The target is a DUF2218 domain-containing protein from Rhizobium.

Target sequence: MRHYVAEAFVAVTDAPCVAERICTWIRHFCGAIVTEGCDRILTFEDGRAIIRLTGDGLFFRVSARDLVTTYGIRALIEGSLLKLASSSAMSTKLFPAMVSHFVWSTTAWPTDTAG

Starting antibody Fv, with the heavy and light chains each numbered sequentially: VH: QVQLQQSGPGLVKPSGTLSLTCAVSGASISDPSYQSWVRQSPGRGLEWIGGINFFGNTYYSPSLKSRVTMSVDQPKNQFSLHLTSVTAADTAVYYCARGDIFDEYWGQGTLVTVSS VL: DIQLTQSPSSLSVSVGDRVTITCRASQAIDNDLAWYQQKPGKAPKLLLYAASRLQSGVPSRFSGSGSGTDFTLTISSLQPEDFATYYCQHDGRYQFFGGGTKVEIK

Modelled complex:
């Protein structure tokens, strides 16, 4: 089976605040959110996301075994960031760079191979 | 501006099916969002019935799960509730609701009475 | 399944009083708790989310605290428009409401 990974970074001045807001919202769509150090691990029925708090902002990693699920989880994260950046009192205070310019790097990997 | 408009019959016979529809204007039901139904019967508080998320997954209250179905009609930008085998205990005001990361929107409420 | 127990079920209070409403979850729910206000004939209105975060447009006299199983809604100085029924809600993929607390004029 294939699995797909997408990664992105967003500069944020208050990473814990933004991560908490995103996690509170995304809890409607996933089963569990586990905190491990700087990582927030979000488990969906058919996929997974990691939100990592860094000194300069948030790193996102989305993975699933099918492309549609990967795009769905990315859309939740992208939509959340765009909403927070454009229609919130948090906009320019929290997002020093325009969120509309962040880009996912994507990889499709074959399942478990020896070699 | 996002608005939710409910429609459906206010009177349902016992053992029949309660059917309600919530029309969304000012936003697309295909955007990241969560749609739900909540009811409030006389002498009781609020009761969550179920929800349908952006992925199309449905989650129902365990007490109603055997009798409830929710669905989405994307071309009409609507979502619906169906509750089968109704009794007088299902008489309530029914609300639809929609949420995104910041905002929560509610329909106007529909009183549904289960009576012969 | 998670059950939410609110107390008290009703309060008789005067304008200016400090009001405290509690909500207890049957098992730990982190901070995944919301508070709603409902006036007769109207849909519920979200006051707080994530246990302590104020919804946009909600007056700062409303505050929330707690995590795990025990949660509190506080109105620091009750205003005439605050007479209503208040509900806690566990807010996730499944959403469960508490039984409500009716706040009435004394």
């Amino acid at each position: 089976m294939r699995h797909y990974v997408a990664e992105a970074f967003v500069a944020v001045t208050d990473a814990p605040c933004v991560a908490e807001r995103i996690c509170t919202w995304i809890r409607h769509f996933c089963g569990a959110i586990v905190t491990e150090g700087c990582d927030r691990i979000l488990t969906f029925e058919d996929g997974r996301a990691i939100i990592r708090l860094t000194g300069d902002g948030l790193f996102f990693r989305v993975s699933a075994r099918d492309l549609v699920t990967t795009y769905g989880i990315r859309a939740l994260i992208e939509g959340s960031l765009l909403k927070l950046a454009s229609s919130s009192a948090m906009s320019t205070k929290l997002f020093p760079a325009m969120v509309s310019h962040f880009v996912w790097s994507t990889t499709a990997w074959p399942t478990d191979t020896a070699g | 501006q996002v608005q939710l408009q409910q429609s459906g019959p206010g009177l349902v016979k016992p053992s029949g099916t309660l059917s309600l529809t919530c029309a969304v204007s000012g936003a697309s039901i295909s955007d990241p969002s969560y749609q739900s139904w909540v009811r409030q019967s006389p002498g009781r508080g609020l009761e969550w019935i179920g929800g349908i998320n952006f992925f199309g997954n449905t989650y129902y209250s365990p007490s109603l799960k055997s009798r409830v179905t929710m669905s989405v009609d994307q071309p009409k930008n609507q979502f619906s509730l169906h509750l089968t085998s109704v009794t007088a205990a299902d008489t309530a005001v029914y609300y639809c609701a929609r949420g995104d990361i910041f905002d929560e929107y509610w329909g106007q409420g529909t009183l549904v009475t289960v009576s012969s | 399944d998670i059950q939410l127990t609110q107390s008290p079920s009703s309060l008789s209070v005067s304008v200016g009083d400090r009001v405290t409403i509690t909500c207890r979850a049957s098992q730990a729910i982190d901070n995944d708790l919301a508070w709603y206000q409902q006036k007769p004939g109207k849909a519920p209105k979200l006051l707080l989310y994530a246990a302590s975060r104020l919804q946009s447009g909600v007056p700062s006299r409303f505050s929330g605290s707690g995590s795990g199983t025990d949660f509190t809604l506080t109105i620091s100085s009750l205003q005439p428009e605050d007479f209503a029924t208040y509900y806690c809600q566990h807010d996730g993929r499944y959403q469960f409401f508490g039984g409500g607390t009716k706040v009435e004029i004394k």

All structures and binding effects described here come from computation, not measurement.

## Variant 1: heavy D103N + light R93N

Heavy D103, in CDR-H3, only grazes target K83. Light R93, in CDR-L3, packs against target H28, C30 and G31, hydrogen-bonds to the C30 backbone and forms a salt bridge with E45. With both changed to asparagine, the binder is predicted to bind far more weakly than the starting design.

No reliable pose emerges, and the pair is dropped. Losing the arginine's reach and charge is a plausible cause, but neither substitution is tested alone.

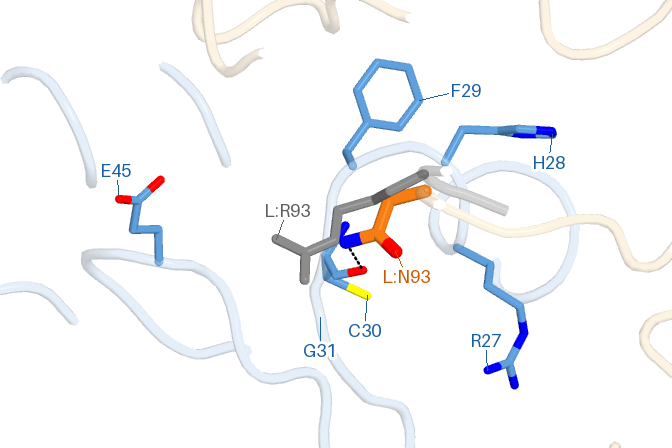
Light R93N near target H28, C30, G31 and E45, with the old side chain in gray, the new one in orange and target residues in blue. The close-ups each come from a single predicted structure, whose polar contacts are dashed; the text counts only contacts that most of the models share.

## Variant 2: heavy F102E

Heavy F102, in CDR-H3, rests against target K83 and M90. With glutamate here, the binder is expected to bind the target more readily.

E102 keeps the packing on K83 and adds a salt bridge to target R21. An acid probably suits these basic neighbours better than an uncharged ring does. This variant becomes the current lead.

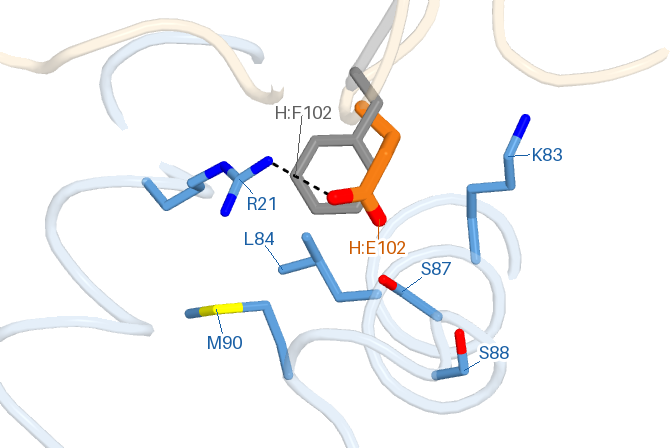
Heavy F102E with target R21, K83 and M90.

## Variant 3: heavy F55N + E102Y

Heavy F55, in CDR-H2, lies against a largely hydrophobic patch of target F29, F44, G72, I73 and L76, while heavy E102 pairs with target R21. Replacing them with asparagine and tyrosine is predicted to impair binding severely.

N55 makes no lasting contact. Y102 packs on target L84, S87 and M90 and hydrogen-bonds to S87, but the salt bridge is gone. Both the vacated patch and the lost charge may contribute. The current lead stands.

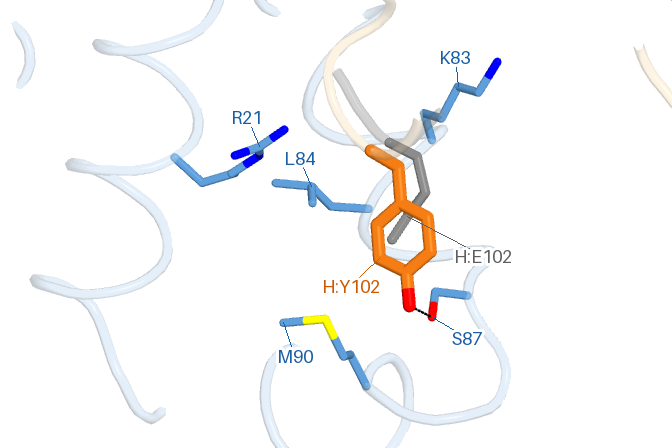
Heavy E102Y with target R21, L84, S87 and M90.

## Variant 4: heavy Y34L

Heavy Y34, in CDR-H1, packs against target H28. With leucine in its place, the binder is modelled to hold the target more tightly.

L34 touches W25 and F29 as well as H28. Light D91 gains a backbone hydrogen bond with target H28, while light R93 stops packing on C30. The smaller, branched side chain seems to fit better among these aromatic rings. Y34L joins F102E in the current lead.

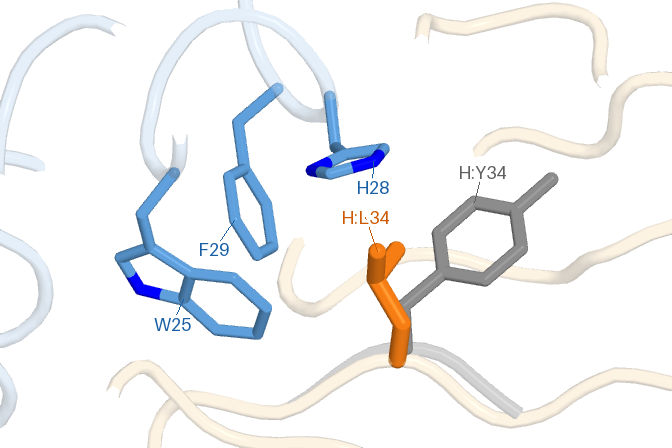
Heavy Y34L with target W25, H28 and F29.

## Variant 5: heavy F55L + D100W

Heavy F55 covers the patch around target F44 and L76, and heavy D100, in CDR-H3, packs on target K83 and forms a salt bridge with it. The double variant's affinity is estimated to be far lower than that of the current lead.

It yields no trustworthy pose and is discarded. Leucine may cover the patch too thinly, or the bulky, uncharged tryptophan may crowd K83; the two effects cannot be separated.

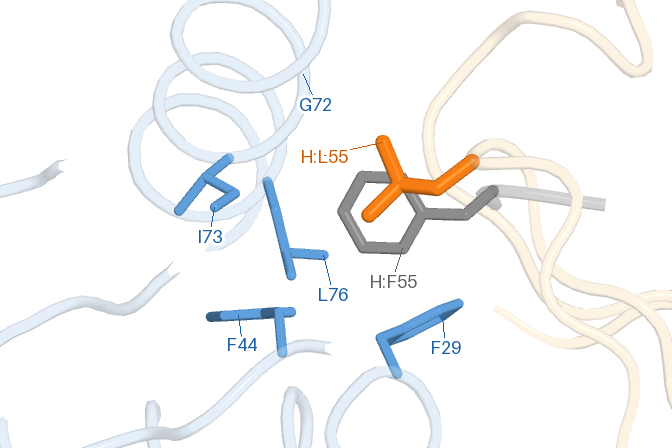
Heavy F55L with target F29, F44, G72, I73 and L76.

## Variant 6: heavy I101S

Heavy I101, in CDR-H3, nestles among target R21, I22, W25, S80, K83 and L84, and makes a backbone hydrogen bond with R21. Serine here brings a large predicted loss of affinity.

The complex can no longer be modelled with confidence. A small polar side chain probably leaves this hollow between helices unfilled. The current lead keeps I101.

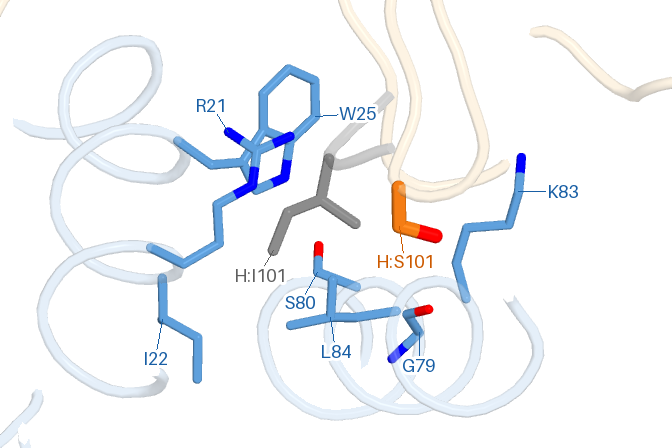
Heavy I101S, laid onto the earlier design's pose, with target R21, I22, W25, S80, K83 and L84.

## Variant 7: heavy D100N

This substitution swaps the acid that pairs with target K83 for an amide of similar size. The binder is predicted to bind more weakly than the current lead.

N100 still packs on K83 but cannot form the salt bridge, and heavy L34 slips off target W25 and F29. Because the shape hardly changes, the charge appears to matter. D100 is retained.

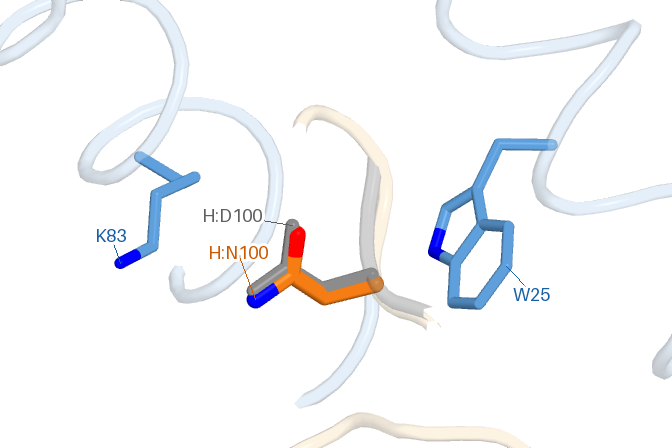
Heavy D100N with target W25 and K83.

## Variant 8: heavy S33Q

Heavy S33, in CDR-H1, only brushes target W25 and F29. With glutamine, the binder is expected to engage the target less readily.

Q33 makes no firmer contact, so its own interactions do not explain the result. Elsewhere, heavy P32 leaves target G79, heavy F54 trades L76 for G72, and heavy E102 loses its packing on S87, which may reflect a small displacement of the loops. S33 stays.

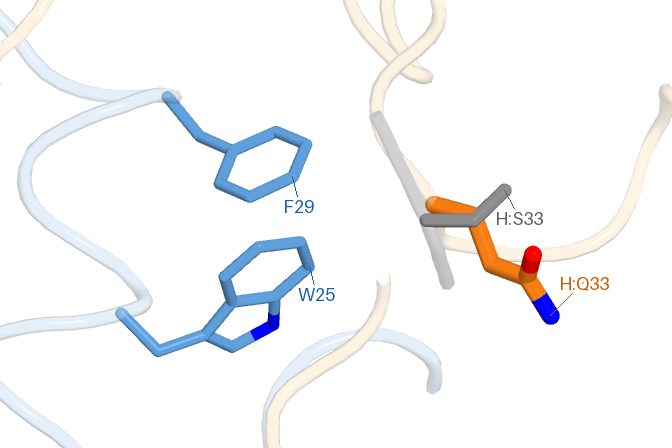
Heavy S33Q with target W25 and F29.

## Variant 9: heavy D100E

Here the acid facing target K83 keeps its charge and grows by one methylene. The computed effect is to impair binding.

E100 preserves the salt bridge but no longer packs on K83, and heavy I101 loses contact with target I22. Together with D100N, this suggests that the position needs both the charge and the short reach of aspartate. The current lead is unchanged.

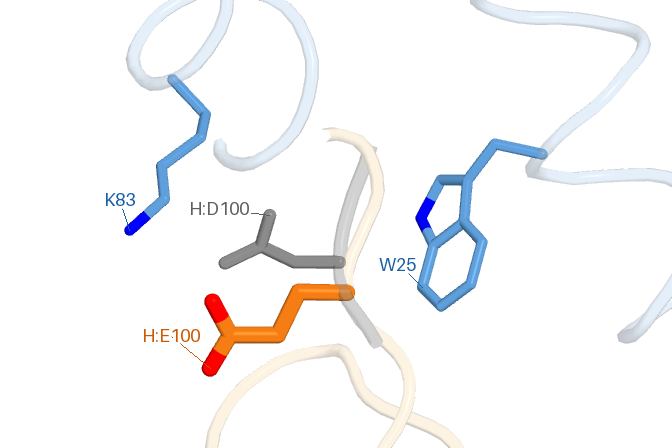
Heavy D100E with target W25 and K83.

## Variant 10: heavy I101T

Threonine shares the β-branching of heavy I101, which sits between target W25 and L84, but is smaller and carries a hydroxyl. This variant is modelled to bind far more loosely.

As with serine, no dependable pose is found. Branching alone seems insufficient without the nonpolar bulk of isoleucine, and the substitution is set aside.

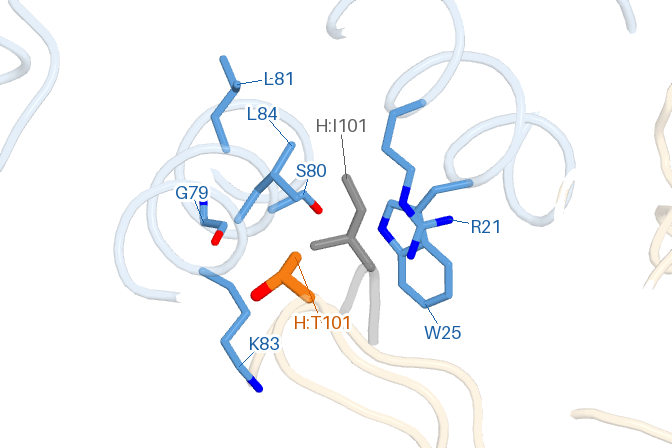
Heavy I101T, laid onto the earlier design's pose, with target R21, W25, S80, K83 and L84.

## Variant 11: heavy D100E + E102F

In the current lead, heavy D100 pairs with target K83, while heavy E102 packs on K83 and S87 and hydrogen-bonds to S87. Lengthening the first and restoring phenylalanine at the second gives an estimated affinity far below the current lead's.

E100 now only skims target W25 and K83, F102 packs on K83 and L84, and heavy I101 loses its packing on R21 and I22. The predicted drop exceeds that of D100E alone, consistent with a preference for glutamate at 102. Neither substitution is kept.

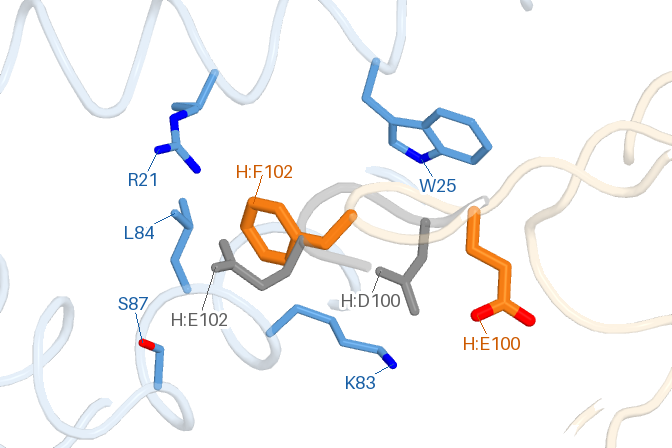
Heavy D100E + E102F with target R21, W25, K83, L84 and S87.

## Variant 12: heavy Y105W

Heavy Y105, at the end of CDR-H3, has only glancing contact with target K83. Tryptophan here is predicted to leave affinity about the same.

W105 is equally distant, and heavy E102 loses its packing on target S87 at no evident cost. The position is probably too peripheral for a larger ring to matter, so the current lead keeps Y105.

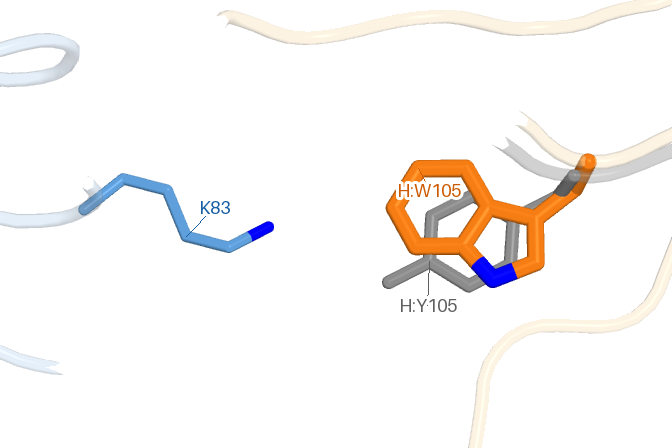
Heavy Y105W with target K83.

## Variant 13: heavy I101L

Leucine matches heavy I101 in size and hydrophobicity but branches one carbon further out, within the hollow lined by target I22, W25 and L84. The variant is predicted to bind far more weakly than the current lead.

L101 retains most of the packing but loses I22 and the backbone hydrogen bond with R21, and heavy D100 stops packing on target K83. With the serine and threonine results, this implies that the site reads shape as well as nonpolar volume. I101 remains.

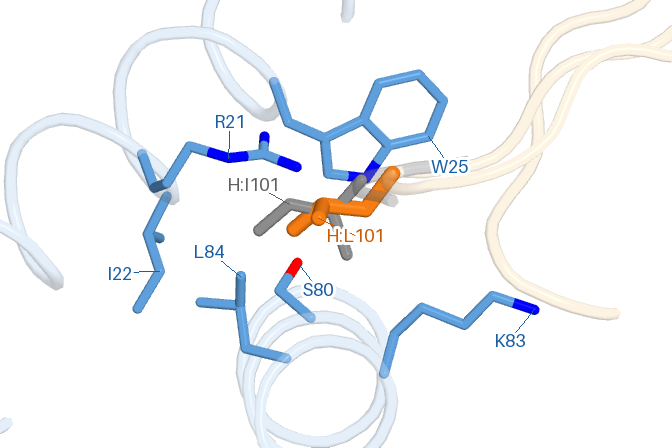
Heavy I101L with target R21, I22, W25, S80, K83 and L84.

## Variant 14: heavy G99I + light D32Y

Heavy G99, in CDR-H3, hardly reaches target W25. Light D32, in CDR-L1, packs on target R27 and forms a salt bridge with it. With isoleucine and tyrosine in these places, the binder is expected to bind more readily.

The pose shifts. I99 packs on target H28, and Y32 lies against R27 without the salt bridge. In CDR-H2, heavy F54, F55 and N57 gain contacts with target G72, T69 and E45 respectively, while heavy L34 releases W25 and H28 and heavy P32 leaves G79. The new packing may outweigh these losses, although neither substitution can be credited alone. Both enter the current lead.

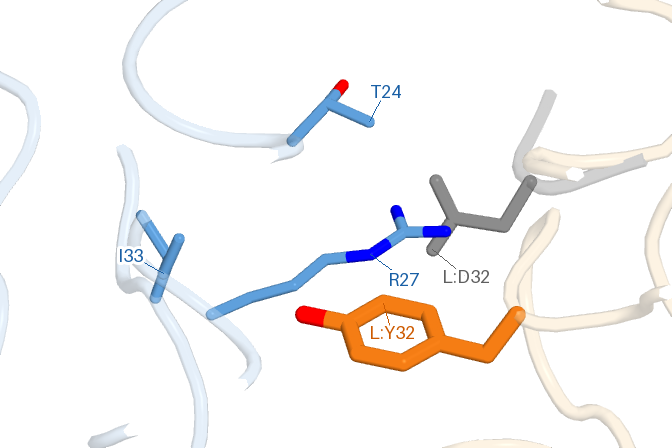
Light D32Y with target T24, R27 and I33.

## Variant 15: heavy S33T + E102R

In the shifted pose, heavy S33 grazes target F29 and heavy E102 forms a salt bridge with target K83. Threonine and arginine together are predicted to impair binding.

T33 remains marginal. R102 makes hydrogen bonds with target R21, K83 and S86, but sets a positive charge beside K83. Heavy N57 and Y59 also lose their hold on target E45. Charge repulsion is a reasonable explanation, though T33 may contribute. The pair is not adopted.

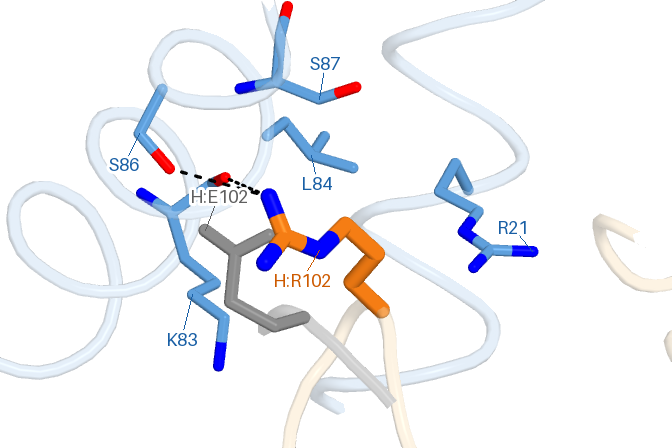
Heavy E102R, with the old binder laid onto the new pose, near target R21, K83 and S86.

## Variant 16: heavy D100T + I101T

Heavy D100 now only brushes target W25, while heavy I101 packs on W25, G79 and K83. With threonine at both positions, the binder is modelled to bind far more loosely.

No credible pose results, and the current lead stands. I101T had the same effect alone in the earlier pose, so it may suffice here; the role of D100T is unresolved.

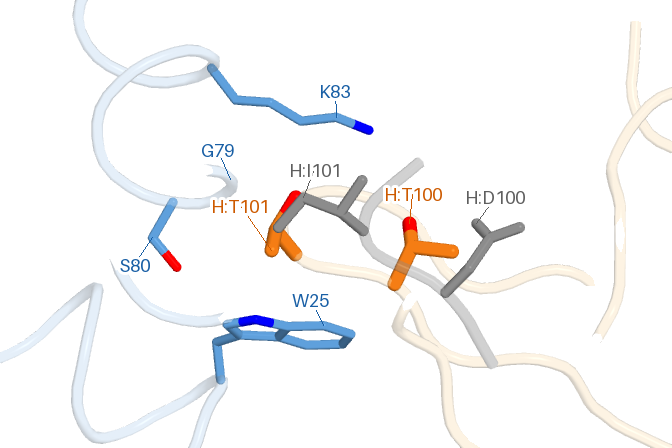
Heavy D100T + I101T with target W25, G79, S80 and K83.

## The final design

The best design is variant 14, which carries heavy Y34L + G99I + F102E and light D32Y. Its interface is modelled with confidence, and it is predicted to bind far better than the starting design.

Final sequence: VH: QVQLQQSGPGLVKPSGTLSLTCAVSGASISDPSLQSWVRQSPGRGLEWIGGINFFGNTYYSPSLKSRVTMSVDQPKNQFSLHLTSVTAADTAVYYCARIDIEDEYWGQGTLVTVSS VL: DIQLTQSPSSLSVSVGDRVTITCRASQAIDNYLAWYQQKPGKAPKLLLYAASRLQSGVPSRFSGSGSGTDFTLTISSLQPEDFATYYCQHDGRYQFFGGGTKVEIK

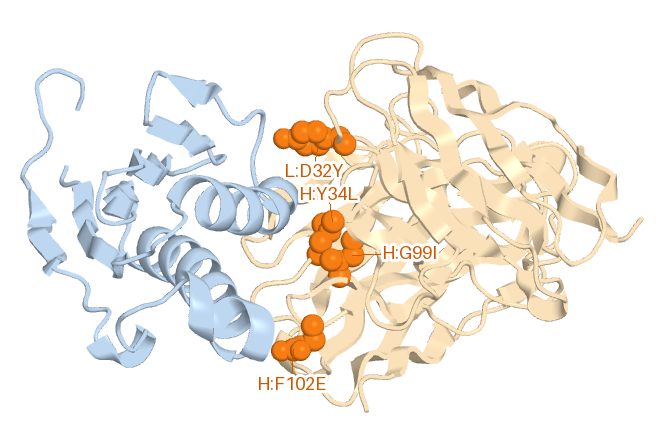
The final complex, with the target in pale blue, the binder in pale orange and the side chains that differ from the start as orange spheres.

## What the target wants

The predictions favor a binder that grips this mostly helical face with well-fitted nonpolar side chains and places acid beside its basic residues. The clearest preference is isoleucine at heavy 101, against target W25, G79 and K83. Heavy P32, N53, F54 and F55 cover the surface around target F29, F44, G72, I73 and L76. An aromatic ring at heavy 55 looks prudent, although it was only replaced alongside other substitutions.

Near target R21 and K83, the models favor glutamate at heavy 102. Aspartate at heavy 100 and leucine at heavy 34 are preferred on evidence from before the pose shift, and neither is a main contact afterwards. Heavy I99 and light Y32, against target H28 and R27, are supported as a pair. At the rim, heavy Y59 hydrogen-bonds to target E45, light N31 does so to R27, and light R53 pairs with E20.

The predictions argue against smaller, polar or differently branched residues at heavy 101, a neutral or longer side chain at heavy 100, glutamine at heavy 33, and phenylalanine or probably arginine at heavy 102. A larger ring at peripheral heavy 105 offers no predicted gain.